# Refining a minibinder against a DjlA-type domain

The target is a co-chaperone DjlA N-terminal domain-containing protein from Bacteroidota.

Target sequence: MDSKIALIKLYYLLVHADGEVNEREVTLGNHMTQVEGILESDFKSILESLKDRDRETIFSEGVAALKKLDHQKKVRYVAWLCLVANADGFMDKAEWQFIYKIYNTELKLNLDEIMKVQKELLTLTTKRTLSFSILL

Starting binder: QDLEEALEAAEELAEFIREQLERLEKFEEENEEEIERFRKNGDGEDPFARDFFMFYRFFKDYLEFLLEELEAFLAKLSAEQ

All structures and binding outcomes here are computed predictions, not assay measurements.

## The aromatic patch around target F90 and W96

The starting binder serves as the template, the best design so far, against which a variant is judged. Changing it by L24->M + F52->Y + F59->R is predicted to be deleterious. In the template, all three positions lie against target F90, and binder F52 also meets target K93 and W96. The variant cannot be placed reliably on the target. A charged arginine may suit this nonpolar patch poorly, but its effect is not isolated.

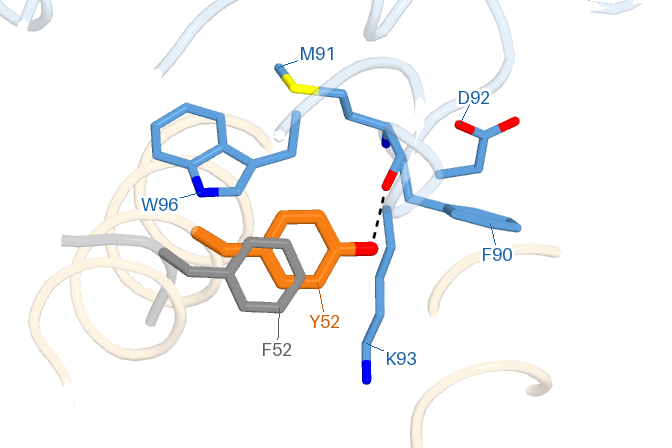
Binder F52->Y beside target F90, M91, D92, K93 and W96, with the old side chain gray, the new one orange and the target's residues blue. Only one of the repeated predictions is pictured each time, with dashes for its possible hydrogen bonds; only those that persist from model to model count as bonds in the text.

D2->Y + F48->V + F52->I is predicted to be strongly deleterious. Binder D2 lies against target L136, while the rings of F48 and F52 on helix 2 both contact target W96. Again no dependable binding arrangement emerges. Valine and isoleucine are shorter and less inclined to form helices, so they may cover this surface poorly.

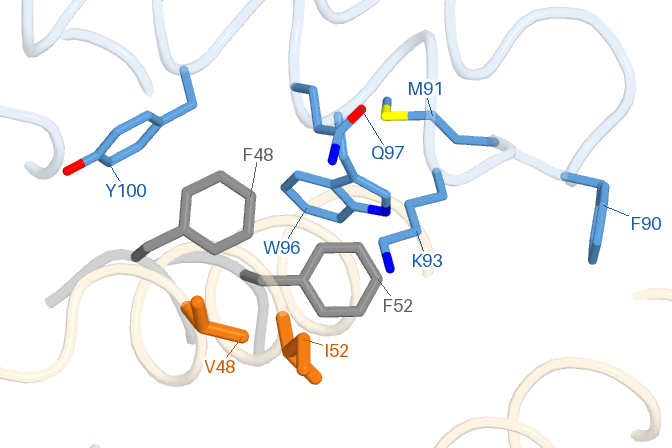
Binder F48->V and F52->I near target F90, K93, W96, Q97 and Y100.

For F48->E + F52->Y, the prediction is beneficial. Binder E48 keeps the backbone hydrogen bond to target W96 and the contact with Y100, but gives up the ring's packing against W96 and Q97. Binder Y52 retains its neighbors and adds a hydrogen bond to the backbone of target M91, a plausible source of the gain. Since F52->Y also appears in the first variant, its accompanying changes evidently matter. This variant becomes the template.

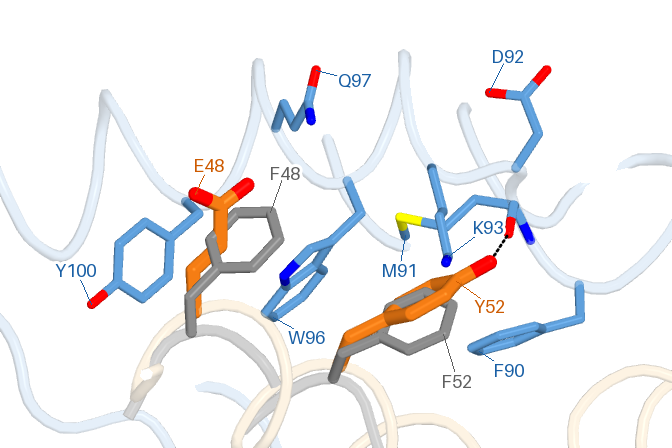
Binder F48->E and F52->Y among target F90, M91, K93, W96, Q97 and Y100.

The combination Q20->N + Y52->V + L66->N is predicted to be strongly deleterious. In the template, binder Q20 only grazes target D88 to F90, and L66 rests against target T126. The variant's placement is uncertain, but valine can supply neither the ring nor the hydroxyl of Y52, which probably contributes.

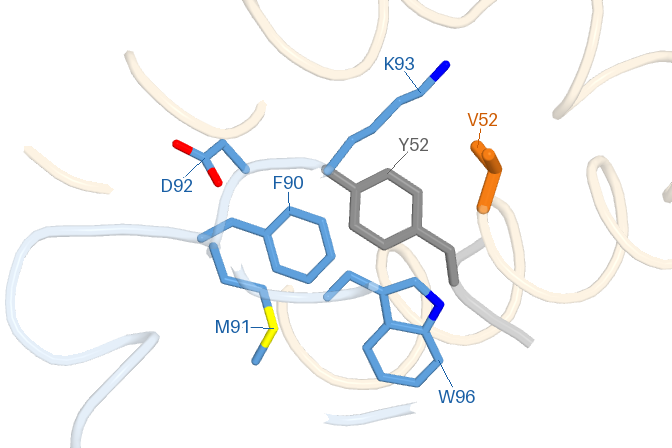
Binder Y52->V, overlaid on the template's pose, with target F90, M91, D92, K93 and W96.

A deleterious effect is predicted for R23->K + E48->G + L66->F. Binder K23 loses the arginine's hydrogen bond to the backbone of target D88. Binder G48 still bonds to target W96 through its backbone, but has no side chain to offer Y100 and may loosen the helix. Binder F66 meets target T126 as leucine does, so the other two changes are likelier causes.

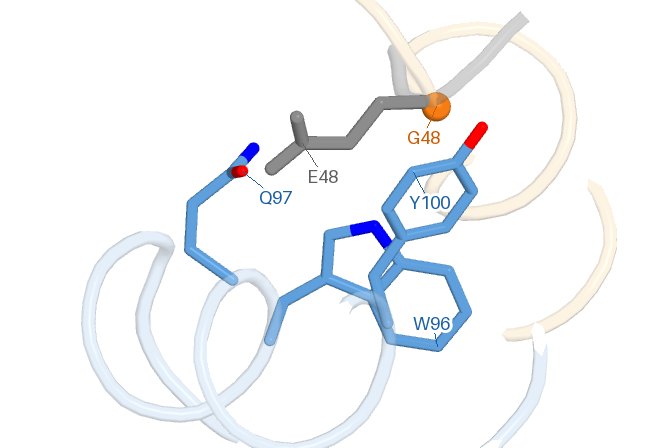
Binder E48->G beside target W96, Q97 and Y100.

## Target R24 and the stretch from N86 to M91

F16->E + E30->R + Y56->N is predicted to be beneficial. Binder Y56 simply lies against target F90, whereas N56 keeps that contact and hydrogen bonds to target N86 and the M91 backbone. A small amide, able to both donate and accept, seems well matched to these polar groups. Binder E16 stays against target R24, now with a complementary charge, and R30 only skims target F90. Elsewhere, binder E19 gains a salt bridge to target R24 and binder Q20 bonds to the target's N86 backbone. No change can be credited alone, and all three enter the template.

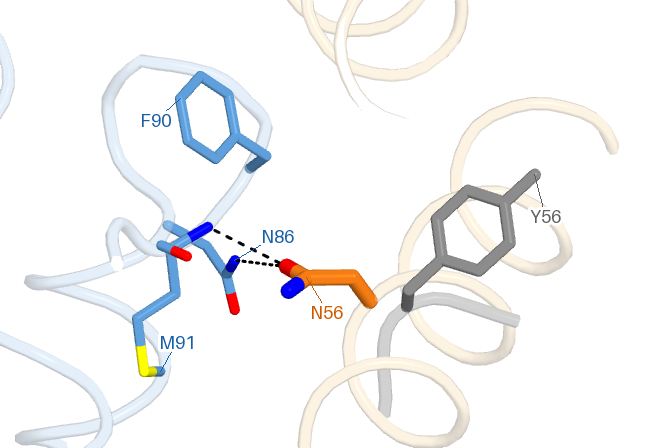
Binder Y56->N with target N86, F90 and M91.

With D2->S + R23->N + F58->M, the predicted effect is beneficial. Binder R23 bonds to the backbone of target D88 but brings a positive charge close to target R24. Asparagine keeps the bond without the charge, which may explain the gain. Binder M58 holds on to target M115 while losing K119, and position 2 has no lasting contact before or after. Binder F59 also now reaches target L83. These changes are carried forward as the new template.

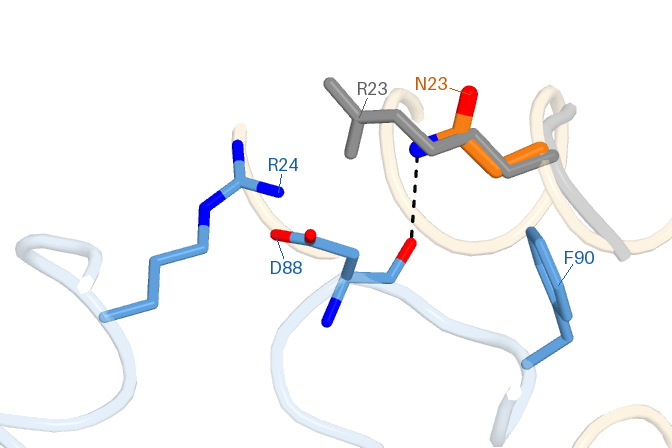
Binder R23->N near target R24, D88 and F90.

## The edge near target Y100 and Y103

E8->R + E19->D + D51->E is predicted to be neutral. Binder position 8 stays clear of the target, and D19 preserves the salt bridge to target R24. The longer E51 keeps its contacts with target W96 and L111 and adds a hydrogen bond to Y103, with no net benefit. The template is unchanged.

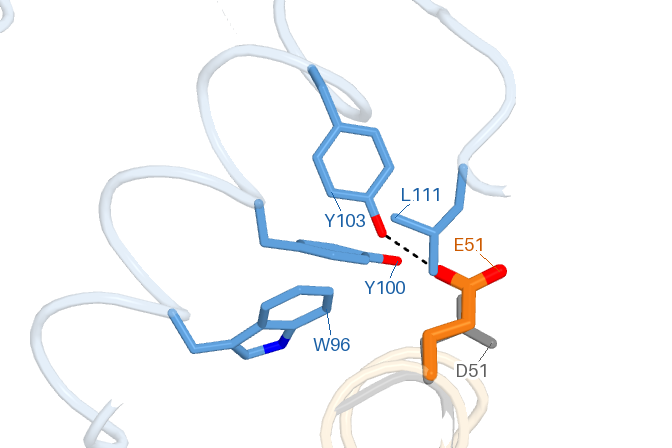
Binder D51->E with target W96, Y100, Y103 and L111.

The pair L13->A + E48->R is predicted to be neutral. Binder A13 gives up most of the leucine's contact with target T126 and L130, although binder A9 now reaches L130. Binder R48 keeps the backbone bond to target W96 and the contact with Y100, and adds a hydrogen bond to Q97. Position 48 thus seems to accept either charge, though gains and losses could be cancelling. Neither change is kept.

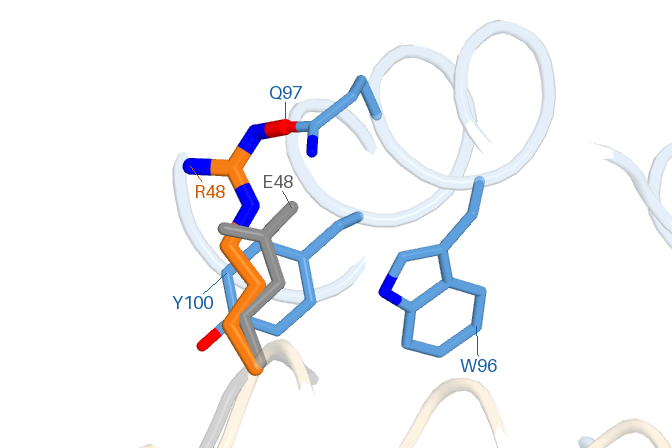
Binder E48->R beside target W96, Q97 and Y100.

## The surface facing the middle of helix 2

E48->Q + F59->H + E69->S is predicted to be deleterious. Binder F59 spans target L83, N86, G89, Q118 and L122, but the smaller, more polar histidine reaches only N86. Binder N56 also loses its bond to target N86, and binder Q20 its bonds to the target backbone. Binder Q48 keeps most of the glutamate's contacts and E69 is peripheral, so position 59 is the likeliest cause.

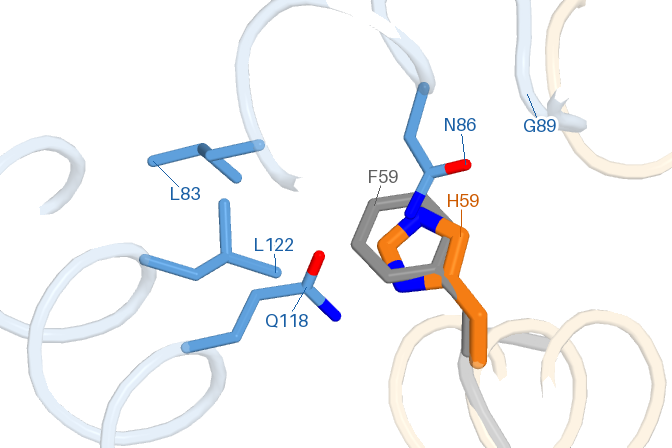
Binder F59->H among target L83, N86, G89, Q118 and L122.

For Q20->K + P47->Q + F55->A, the predicted effect is neutral. Binder K20 stays against target D88 and G89 but lacks the glutamine's backbone bonds to N86 and A87, while Q47 only brushes target Y100 and N104. Binder A55 keeps target W96 and M115 but loses C82, N86, M91 and Q118. Binder D51 gains a bond to target Y103, yet the contacts do not explain why such losses cost so little. The template stands.

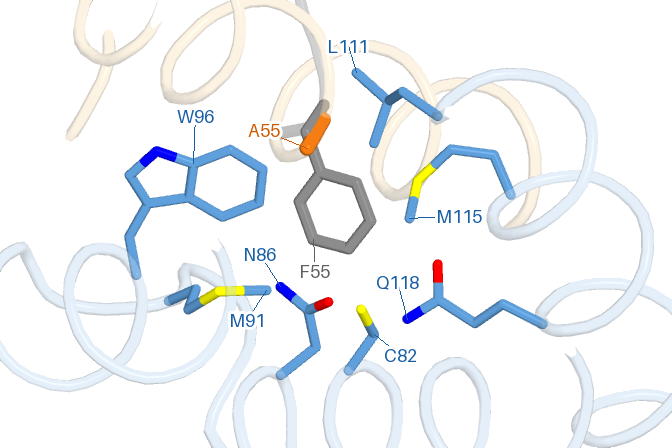
Binder F55->A with target C82, N86, M91, W96, M115 and Q118.

The prediction for E19->R + M54->Y + F59->L is deleterious. Binder R19 replaces the salt bridge to target R24 with a pairing of like charges. Binder L59 retains only target N86, and binder N56 loses its hydrogen bond to that residue. Binder Y54 gains a hydrogen bond to target D112 and closer contact with M115, apparently too little to compensate.

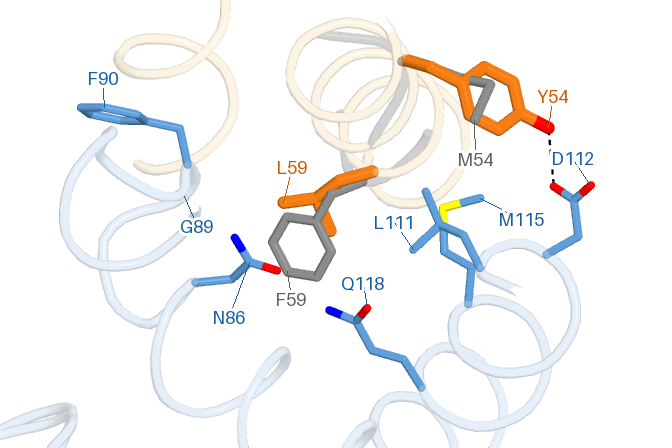
Binder F59->L and M54->Y near target N86, G89, D112, M115 and Q118.

Q1->Y + R30->V + F59->Y is predicted to be deleterious. Binder Y1 loses the hydrogen bond to target S131, and V30 loses a faint contact with target F90. Binder Y59 keeps all of the phenylalanine's neighbors, yet binder Q20 no longer bonds to the backbone of target N86 and A87. The added hydroxyl may disturb this area, though the change at position 1 could also be responsible.

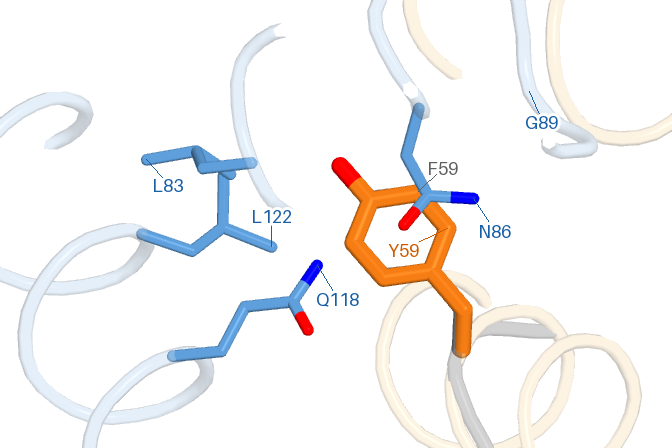
Binder F59->Y among target L83, N86, G89, Q118 and L122.

## Along both helices, from target L130 to R24

A9->S + L13->F + L70->V is predicted to be deleterious. Binder F13 adds target T129 to the leucine's contacts with T126 and L130, S9 remains marginal, and V70 loses a light touch on target L130. These contacts do not account for the result. One possibility is poorer packing between the binder's own helices.

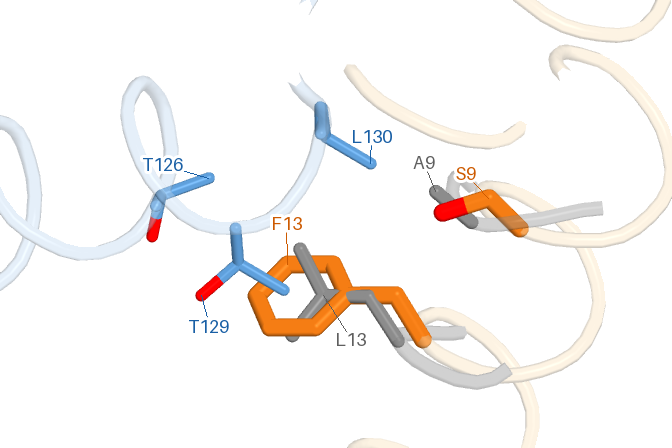
Binder L13->F and A9->S beside target T126, T129 and L130.

A deleterious outcome is predicted for Q20->A + F59->M + L70->V. Binder A20 cannot make the glutamine's hydrogen bonds, and V70 stays at the margin. Binder M59 touches only target N86, and binder N56 again loses its bond there. Since the Q20 bonds are also missing from a neutral variant, position 59 is the stronger suspect: a flexible nonpolar chain seems unable to replace the flat ring.

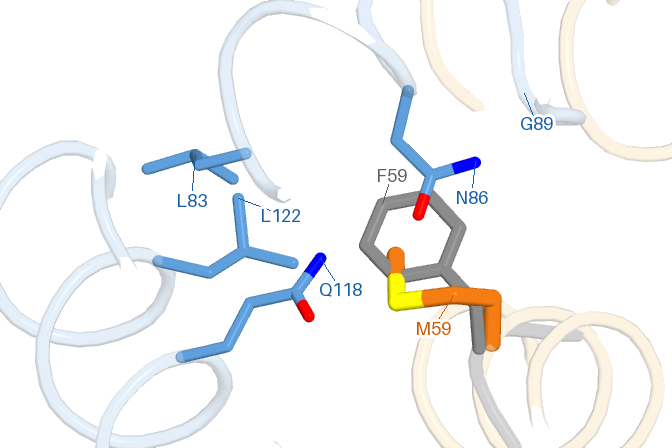
Binder F59->M with target L83, N86, G89, Q118 and L122.

The set A10->D + F27->L + F59->V is predicted to be strongly deleterious. In the template, binder A10 sits at the fringe of target L130, F27 lies against target F90, and F59 reaches from target L83 to L122. The variant has no trustworthy placement. Removing both rings and putting a charge near a leucine could each contribute.

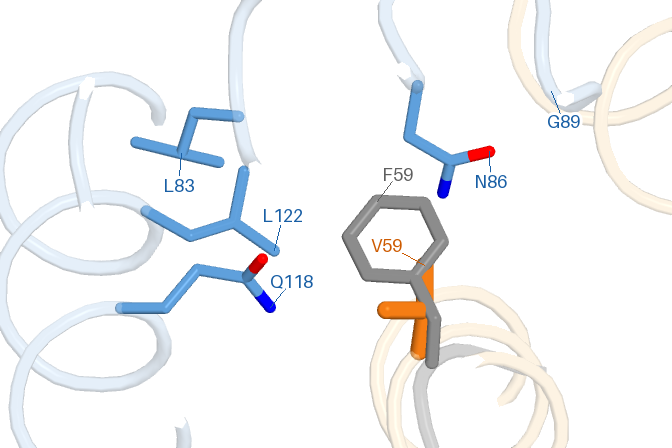
Binder F59->V among target L83, N86, G89, Q118 and L122.

E16->D + E19->S + L63->F is predicted to be strongly deleterious. Binder S19 loses the salt bridge to target R24, but D16 forms one instead, and F63 presses more closely against target L122. Elsewhere, binder Q1 and Q20 lose their hydrogen bonds to the target. The contacts do not explain so large a drop, though the bulkier F63 or weaker helix formers at 16 and 19 might shift the binder.

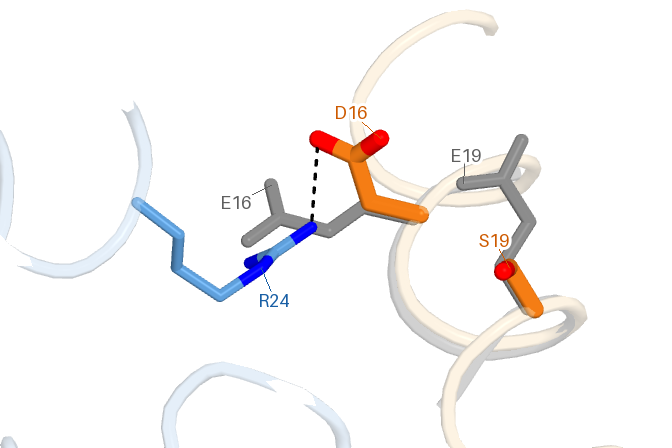
Binder E16->D and E19->S beside target R24.

## What this target wants from a binder

The best design is the last template, carrying D2->S + F16->E + R23->N + E30->R + F48->E + F52->Y + Y56->N + F58->M. It is predicted to bind far better than the starting binder, with a confidently modelled interface.

Final binder: QSLEEALEAAEELAEEIREQLENLEKFEERNEEEIERFRKNGDGEDPEARDYFMFNRMFKDYLEFLLEELEAFLAKLSAEQ

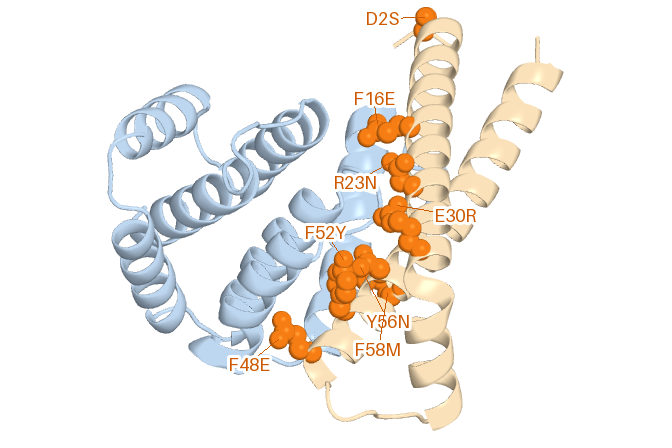
The final complex, with the target pale blue, the binder pale orange and side chains that differ from the start shown as orange spheres.

The predictions favor a helix 2 that combines aromatic packing with hydrogen bonds to the target backbone. Binder position 52 suits tyrosine, which lies against target W96 and bonds to the backbone of M91 and K93. Position 56 suits a small amide that reaches target N86 and M91. Position 59 favors phenylalanine, as every variant replacing it fares worse, although always with other changes present. Binder F55 makes broad contact but appears more tolerant, and position 48 accepts a long side chain of either charge.

On helix 1, the predictions favor an acidic residue at 19 facing target R24, an uncharged hydrogen bond donor at 23 for the target's D88 backbone, and nonpolar L24 and F27 against target F90. They argue against positive charge near target R24, and against small branched residues at binder positions 52 and 59. Added contacts around binder positions 13, 51, 54 and 63 bring no predicted gain in the combinations tried.